# Binding a VOC domain-containing protein with a minibinder

The target was a VOC domain-containing protein from Actinomycetota, or possibly one domain of it.

Target sequence: MPTTPTTGPDFVSFQVRDLDASATFYADVIGLSRIPAPNPDAVVFSTGPDHTAFAVRRPFPGVDLDAATPAPGYGIGVWFRNEDPVAVHGRVLAAGATVVQAPFDGPFGTQFAVLDPDGYTVTVHGDAA

Starting binder, 63 residues: GPPVRKVRIKVKEVKRSAEEEMELVIKSLEKAGFEILEAKIEPLDEDDPDLKLIEVTFREKEQ

Folding the sequences together gives this model.
Amino acid sequence: MPTTPTTGPDFVSFQVRDLDASATFYADVIGLSRIPAPNPDAVVFSTGPDHTAFAVRRPFPGVDLDAATPAPGYGIGVWFRNEDPVAVHGRVLAAGATVVQAPFDGPFGTQFAVLDPDGYTVTVHGDAA
Amino acid sequence: GPPVRKVRIKVKEVKRSAEEEMELVIKSLEKAGFEILEAKIEPLDEDDPDLKLIEVTFREKEQ
Repeated sequence: MPTTPTTGPDFVSFQVRDLDASATFYADVIGLSRIPAPNPDAVVFSTGPDHTAFAVRRPFPGVDLDAATPAPGYGIGVWFRNEDPVAVHGRVLAAGATVVQAPFDGPFGTQFAVLDPDGYTVTVHGDAA
Repeated sequence: GPPVRKVRIKVKEVKRSAEEEMELVIKSLEKAGFEILEAKIEPLDEDDPDLKLIEVTFREKEQ
């Protein structure tokens, strides 16, 4: 048995069609905090105190997002925590983004799901009540 | 002043009424810092009385 356990996932990266539009969505609508990144093809956000991160990036060579069916990231759930998910929902509505699961109260507080600019589904949730 | 914006939502009244959905939209926009100017519910389809349209008119609050 290994004596040094692997941890994570600690870094999630989405390939996106329009880097600036996606970075704006995750910074201003979702509310992630942008951090410096050495790669000019990516925008990186801090997602926690333990060096976890989320990024949007230009697609790697040969990747065709229009070929992803039924949508990019299908079968993967990405969840972001916010202490006030109803306020995030308001920013989502104001941005004209598509809500695919309206807010409801669950074991992680109020949660909802939204499509990002490329069709990735992400969930925003709060704290358990 | 700030530009006026609208959000429009089609609601099928099965689990939750259009009024309940509109209250949630209003609360969400207010918590995000917008001011509500008008909110209304209209029938969307004459042949389906459970299908409603919510329209909420809003703008950013002045500083």

However plausible they look, the structures and binding effects described here were computed, not measured.

## The binder helix and its neighbors

The first step was L24F, in the binder's helix, where the leucine lay against the target's loop residue P103. Engineered into the starting binder, the mutation tightened predicted binding, and this variant became the working design. The phenylalanine kept P103 and also reached V86 and H89 on the target's helix. Its broader ring probably bridged helix and loop, burying surface that leucine had left uncovered.

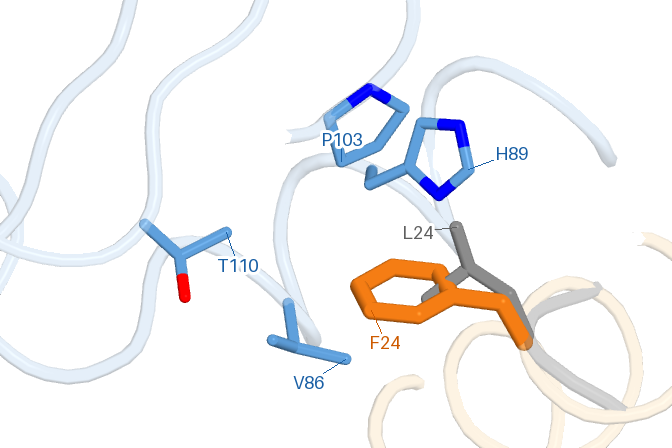
L24F beside target V86, H89, P103 and T110, with the old side chain in gray, the new one in orange and target residues in blue. Each close-up shows one of several predicted models, with close polar atoms joined by dashes; the text counts only contacts that most of the models share.

F34H changed a phenylalanine on the binder's second strand that rested against target A94. After this mutation the computed affinity was lower, so phenylalanine stayed. Histidine still met A94, but binder L29 lost its contact with target G90. A smaller, more polar ring was probably a poorer partner for the alanine methyl group and a weaker support for nearby side chains.

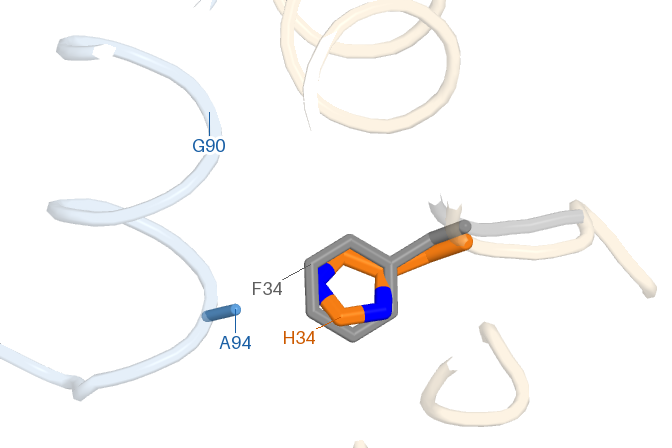
F34H, shown with target G90 and A94.

A32N + E60P paired a change at a helix alanine, which sat against target G90 and R91, with one at a third-strand glutamate that had no lasting target contact. In the prediction, the pair seemed strongly unfavorable to binding, and it was dropped. No reliable bound arrangement emerged. Asparagine may have crowded the target helix, or proline may have disrupted the binder's strand; this step could not separate the two.

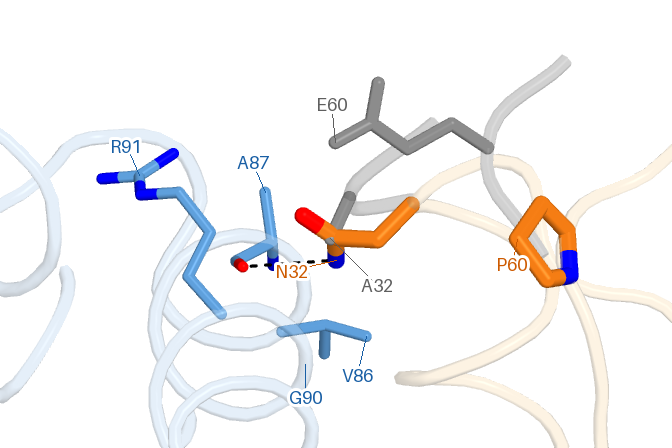
A32N + E60P, shown with target V86, A87, G90 and R91.

## The margins of the interface

E13K + V14Y altered two binder loop residues, neither in sustained contact with the target. This pair sent modelled binding up relative to the working design, and both mutations were carried forward alongside L24F. Neither new side chain settled against the target, so the contacts did not explain the gain. A shift in charge or loop conformation was possible, but neither mutation could be credited alone.

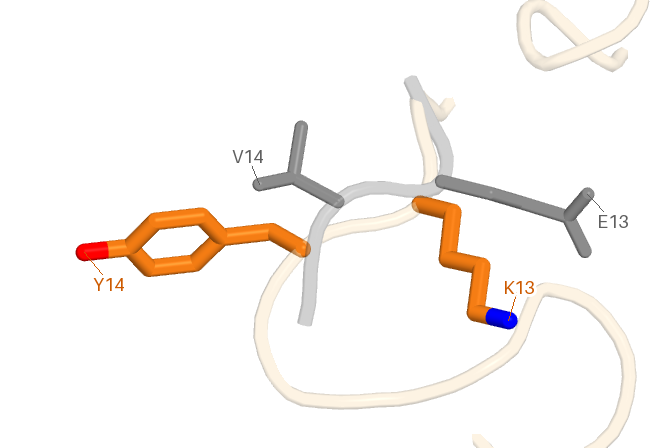
E13K + V14Y, with no target residue near enough to draw.

E21Y replaced a glutamate in the binder's helix that had no regular partner on the target. With it applied, predicted binding was maintained, and the working design was left as it was. The tyrosine reached target A102, but this peripheral contact apparently added too little to matter.

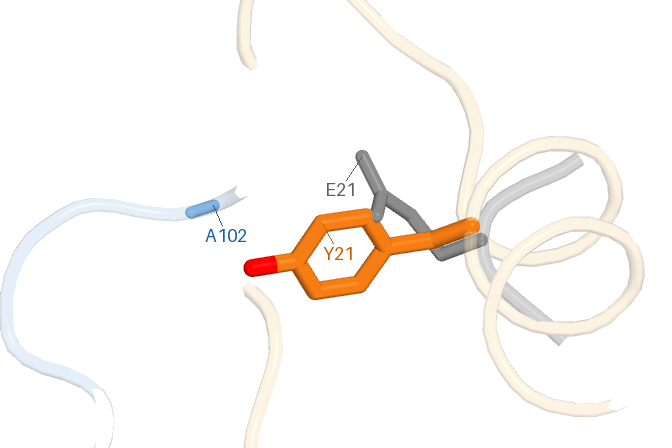
E21Y, shown with target A102.

K6R exchanged a first-strand lysine that did not engage the target. Built into the working design, it preserved computed binding and was not adopted. Arginine also found no target partner, while binder L29 took the place of binder V7 against target L93. Retaining the charge and trading one nonpolar contact for another plausibly left the balance unchanged.

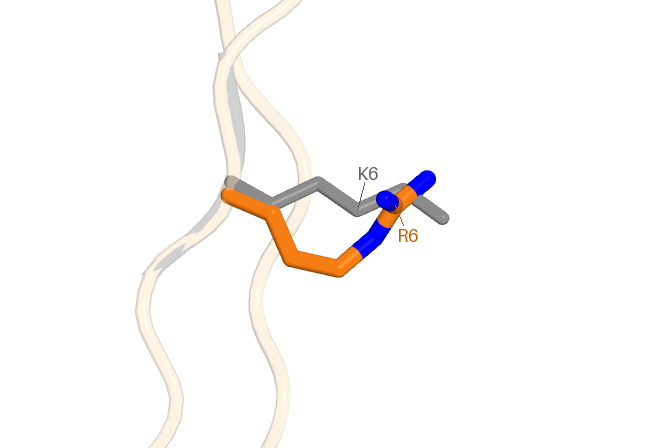
K6R, with no target residue within drawing range.

K10Q + M22L changed residues in the binder's first strand and helix, both without persistent target contacts. Afterward the predicted affinity was about the same, and the pair was set aside. The replacements were equally uninvolved with the target, which probably accounted for the lack of effect.

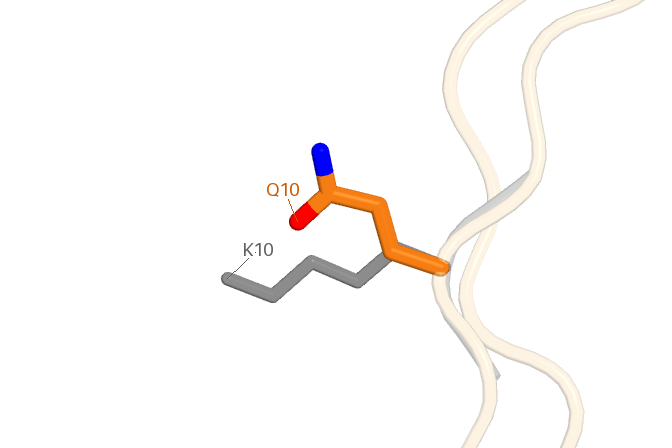
K10Q, with no target residue close enough to appear.

## Along the target helix

V7L lengthened a first-strand side chain that touched target L93. Placed in the working design, it appeared inconsequential for modelled binding, and valine was retained. Leucine still met L93, although binder L29 lost touch with target G90. The site seemed able to accept a slightly larger aliphatic group without profiting from it. The same L29 contact had disappeared with F34H, suggesting that its loss alone did not explain that earlier decline.

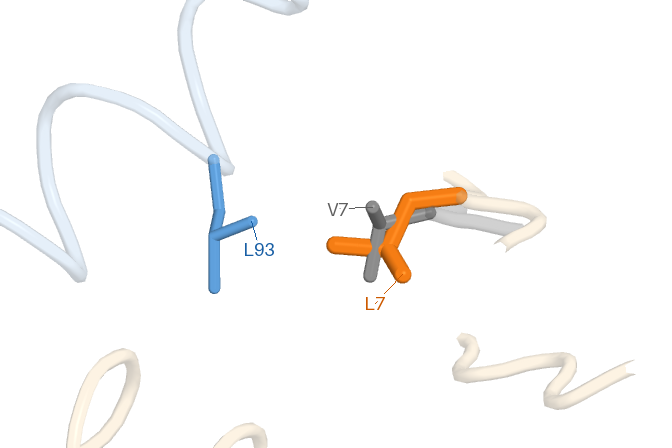
V7L, shown with target L93.

L29V + A32Y altered two binder helix residues that faced target G90, the alanine also touching target R91. With this pair on the binder, predicted binding fell far below that of the working design, which was kept. The variant could not be placed on the target with confidence. Because glycine has no side chain, it lets another helix approach closely, and a tyrosine there probably held the two apart. Shortening L29 may also have contributed.

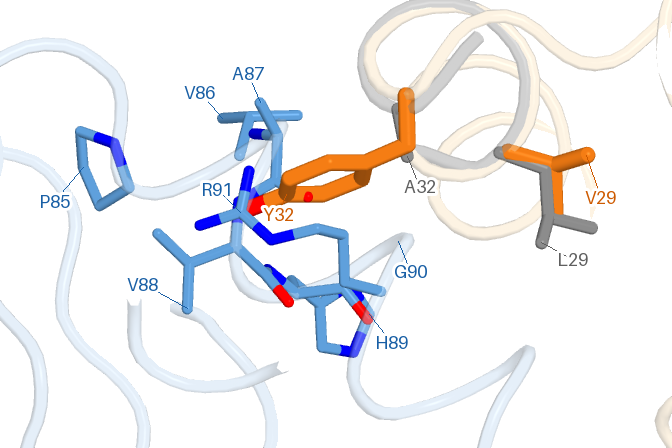
L29V + A32Y laid onto the working design's pose, with target P85 through R91, including G90.

E21Y + V25I revisited the binder's uninvolved glutamate and enlarged a helix valine that leaned on target L93. With both applied, binding was expected to hold level, and neither was carried forward. Tyrosine now lay against target A102 and P103, while isoleucine kept L93. As with E21Y alone, extra contact with the target loop brought no evident benefit, perhaps because the ring remained partly exposed.

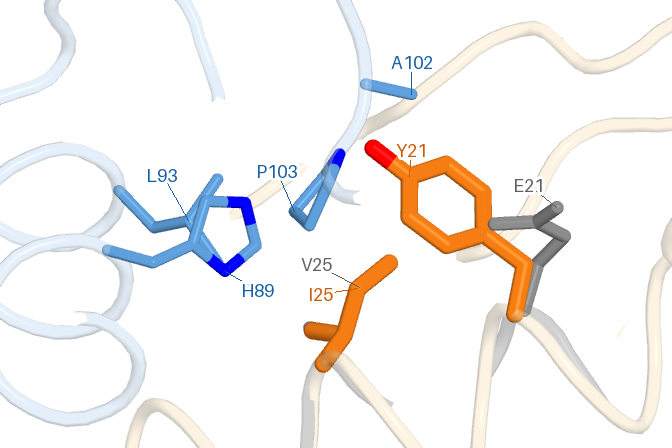
E21Y + V25I, shown with target H89, L93, A102 and P103.

A32K changed only the binder alanine that faced target G90 and R91. Introduced into the working design, it loosened predicted binding severely and was discarded. Once again, no dependable complex was obtained. The long lysine probably could not fit between the helices, and its charge may have been repelled by R91. This step isolated position 32, and since the variants carrying neutral asparagine or tyrosine had fared similarly, size was the simplest shared explanation.

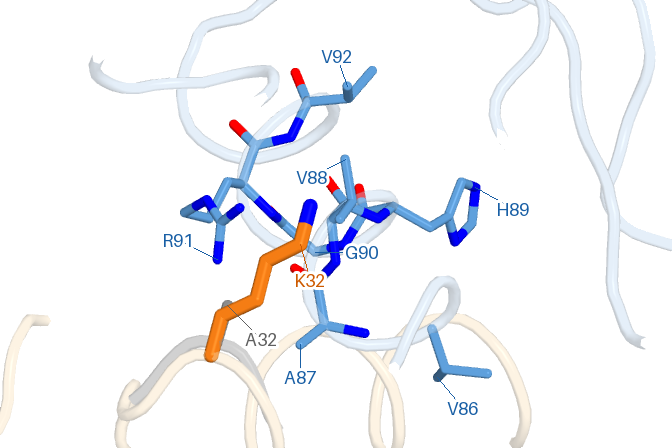
A32K laid onto the working design's pose, with target V86 through V92, including G90 and R91.

## The binder strands opposite target L93 and A94

V7I + F34I changed the binder's strand residues that touched target L93 and A94, respectively. After these mutations the computed affinity was much lower, and neither was kept. Each isoleucine retained its predecessor's partner, so the contacts alone did not explain the loss. Taken with F34H, the result suggested that position 34 benefited from a large, flat, nonpolar ring, although a cost from V7I could not be excluded.

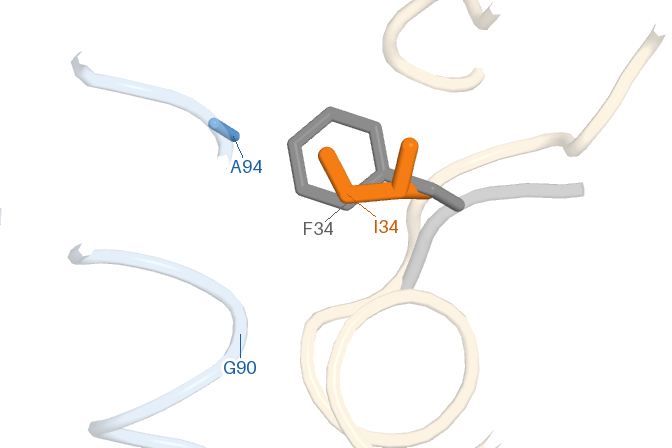
F34I, shown with target G90 and A94.

V7F put an aromatic ring in place of the binder valine beside target L93. In the working design it seemed unfavorable to predicted binding, and valine again stayed. The phenylalanine still touched L93. Since leucine had been tolerated, the ring probably exceeded the available space or fitted it awkwardly.

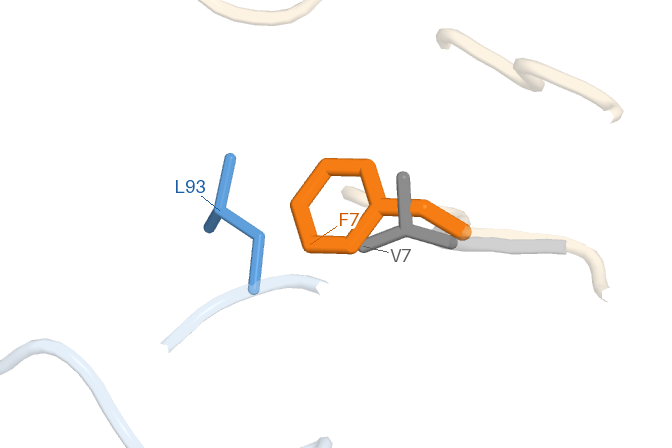
V7F, shown with target L93.

## The binder's framework and contact face

K15G removed the side chain of a binder loop lysine that made no consistent contact with the target. This mutation left modelled binding flat against the working design and was not taken up. Glycine formed no steady contact either, and the loop apparently tolerated both the lost charge and the added flexibility.

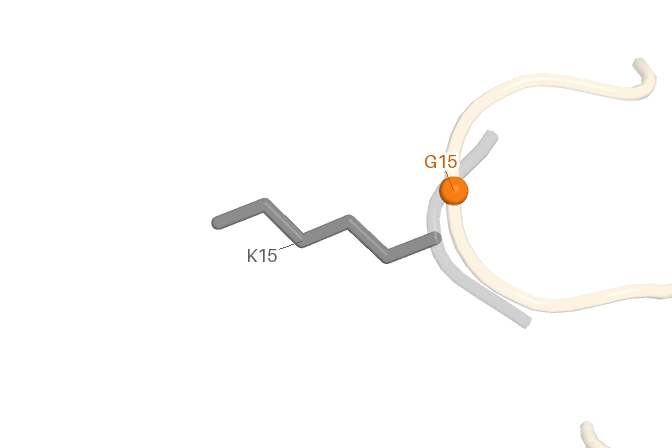
K15G, with no target residue near enough to show.

I41V trimmed a second-strand binder residue that had no stable target partner. With it applied, binding was predicted to be maintained, and the working design stood. Valine likewise stayed out of the interface, so the missing methyl group probably mattered little to recognition.

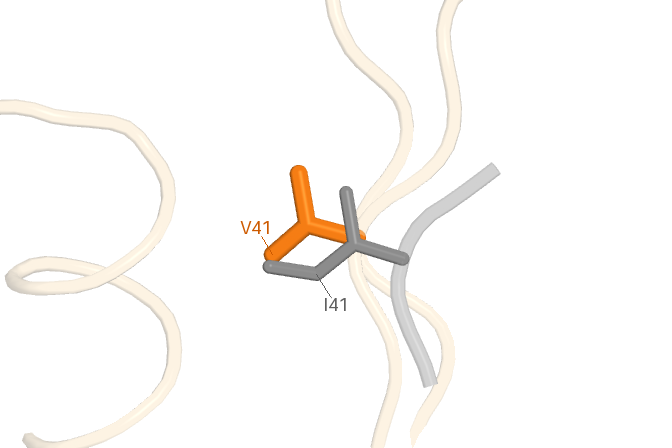
I41V, with no target residue close enough to draw.

F24E + F58P replaced two binder phenylalanines: one in the helix, spanning target V86, H89 and P103, and one in the third strand, against target A94. Engineered into the working design, the pair greatly weakened computed binding and was rejected. Glutamate kept only P103, proline no longer engaged the target, and binder R16 lost its hydrogen bond to the P103 backbone. A charge on a largely nonpolar patch and a proline within a strand were both plausible causes, and their shares could not be separated.

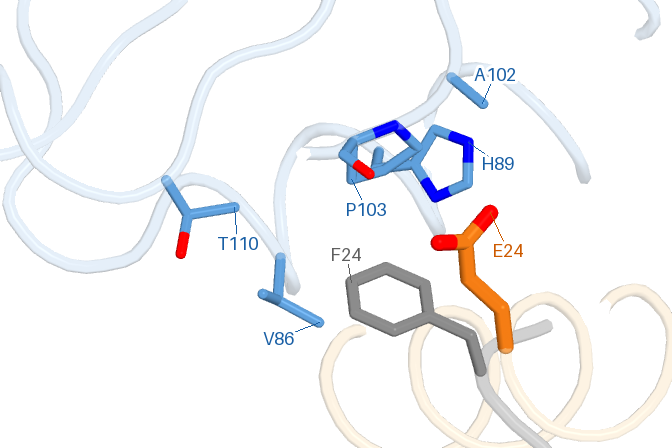
F24E, shown with target V86, H89, A102, P103 and T110.

## The interface as a whole

The best design overall carried E13K + V14Y + L24F. It was predicted to bind better than the starting binder, and its interface was modelled with confidence.

Final sequence: GPPVRKVRIKVKKYKRSAEEEMEFVIKSLEKAGFEILEAKIEPLDEDDPDLKLIEVTFREKEQ

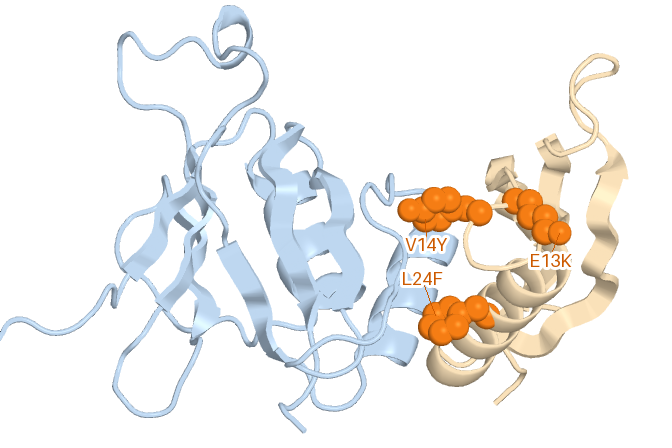
The whole final complex, with the target in pale blue, the binder in pale orange and the side chains that differ from the start as orange spheres.

The predictions favored a binder helix lying close against the target helix, with a large side chain at one site and a very small one at another. At binder position 24, phenylalanine linked target V86 and H89 to P103. At position 32, alanine suited the close approach to target G90 and R91. Between them, the binder's aliphatic V25 and L29 covered target L93 and G90.

On the binder's strands, the predictions favored valine or leucine at position 7, against target L93, and phenylalanine at 34, against target A94. Binder F58 also met A94, though it was never changed alone. The loop pair K13 and Y14 was favored together, for reasons the contacts left open.

Polar contacts bordered this nonpolar center. Binder R5 and R16 formed hydrogen bonds to the backbone of target A94 and P103, respectively, and binder S28 formed one to target H89. Binder K31 made a salt bridge with target D84 and, like binder K27, lay against target V86. These positions were never mutated, so their importance remained untested.

The predictions argued against enlarging binder position 32, placing phenylalanine at 7, or giving up the phenylalanines at 24 and 34. Strand prolines appeared only in pairs that fared badly, which warranted caution. Changes at binder positions 6, 10, 15, 21, 22 and 41 offered no predicted gain, even where they added a contact.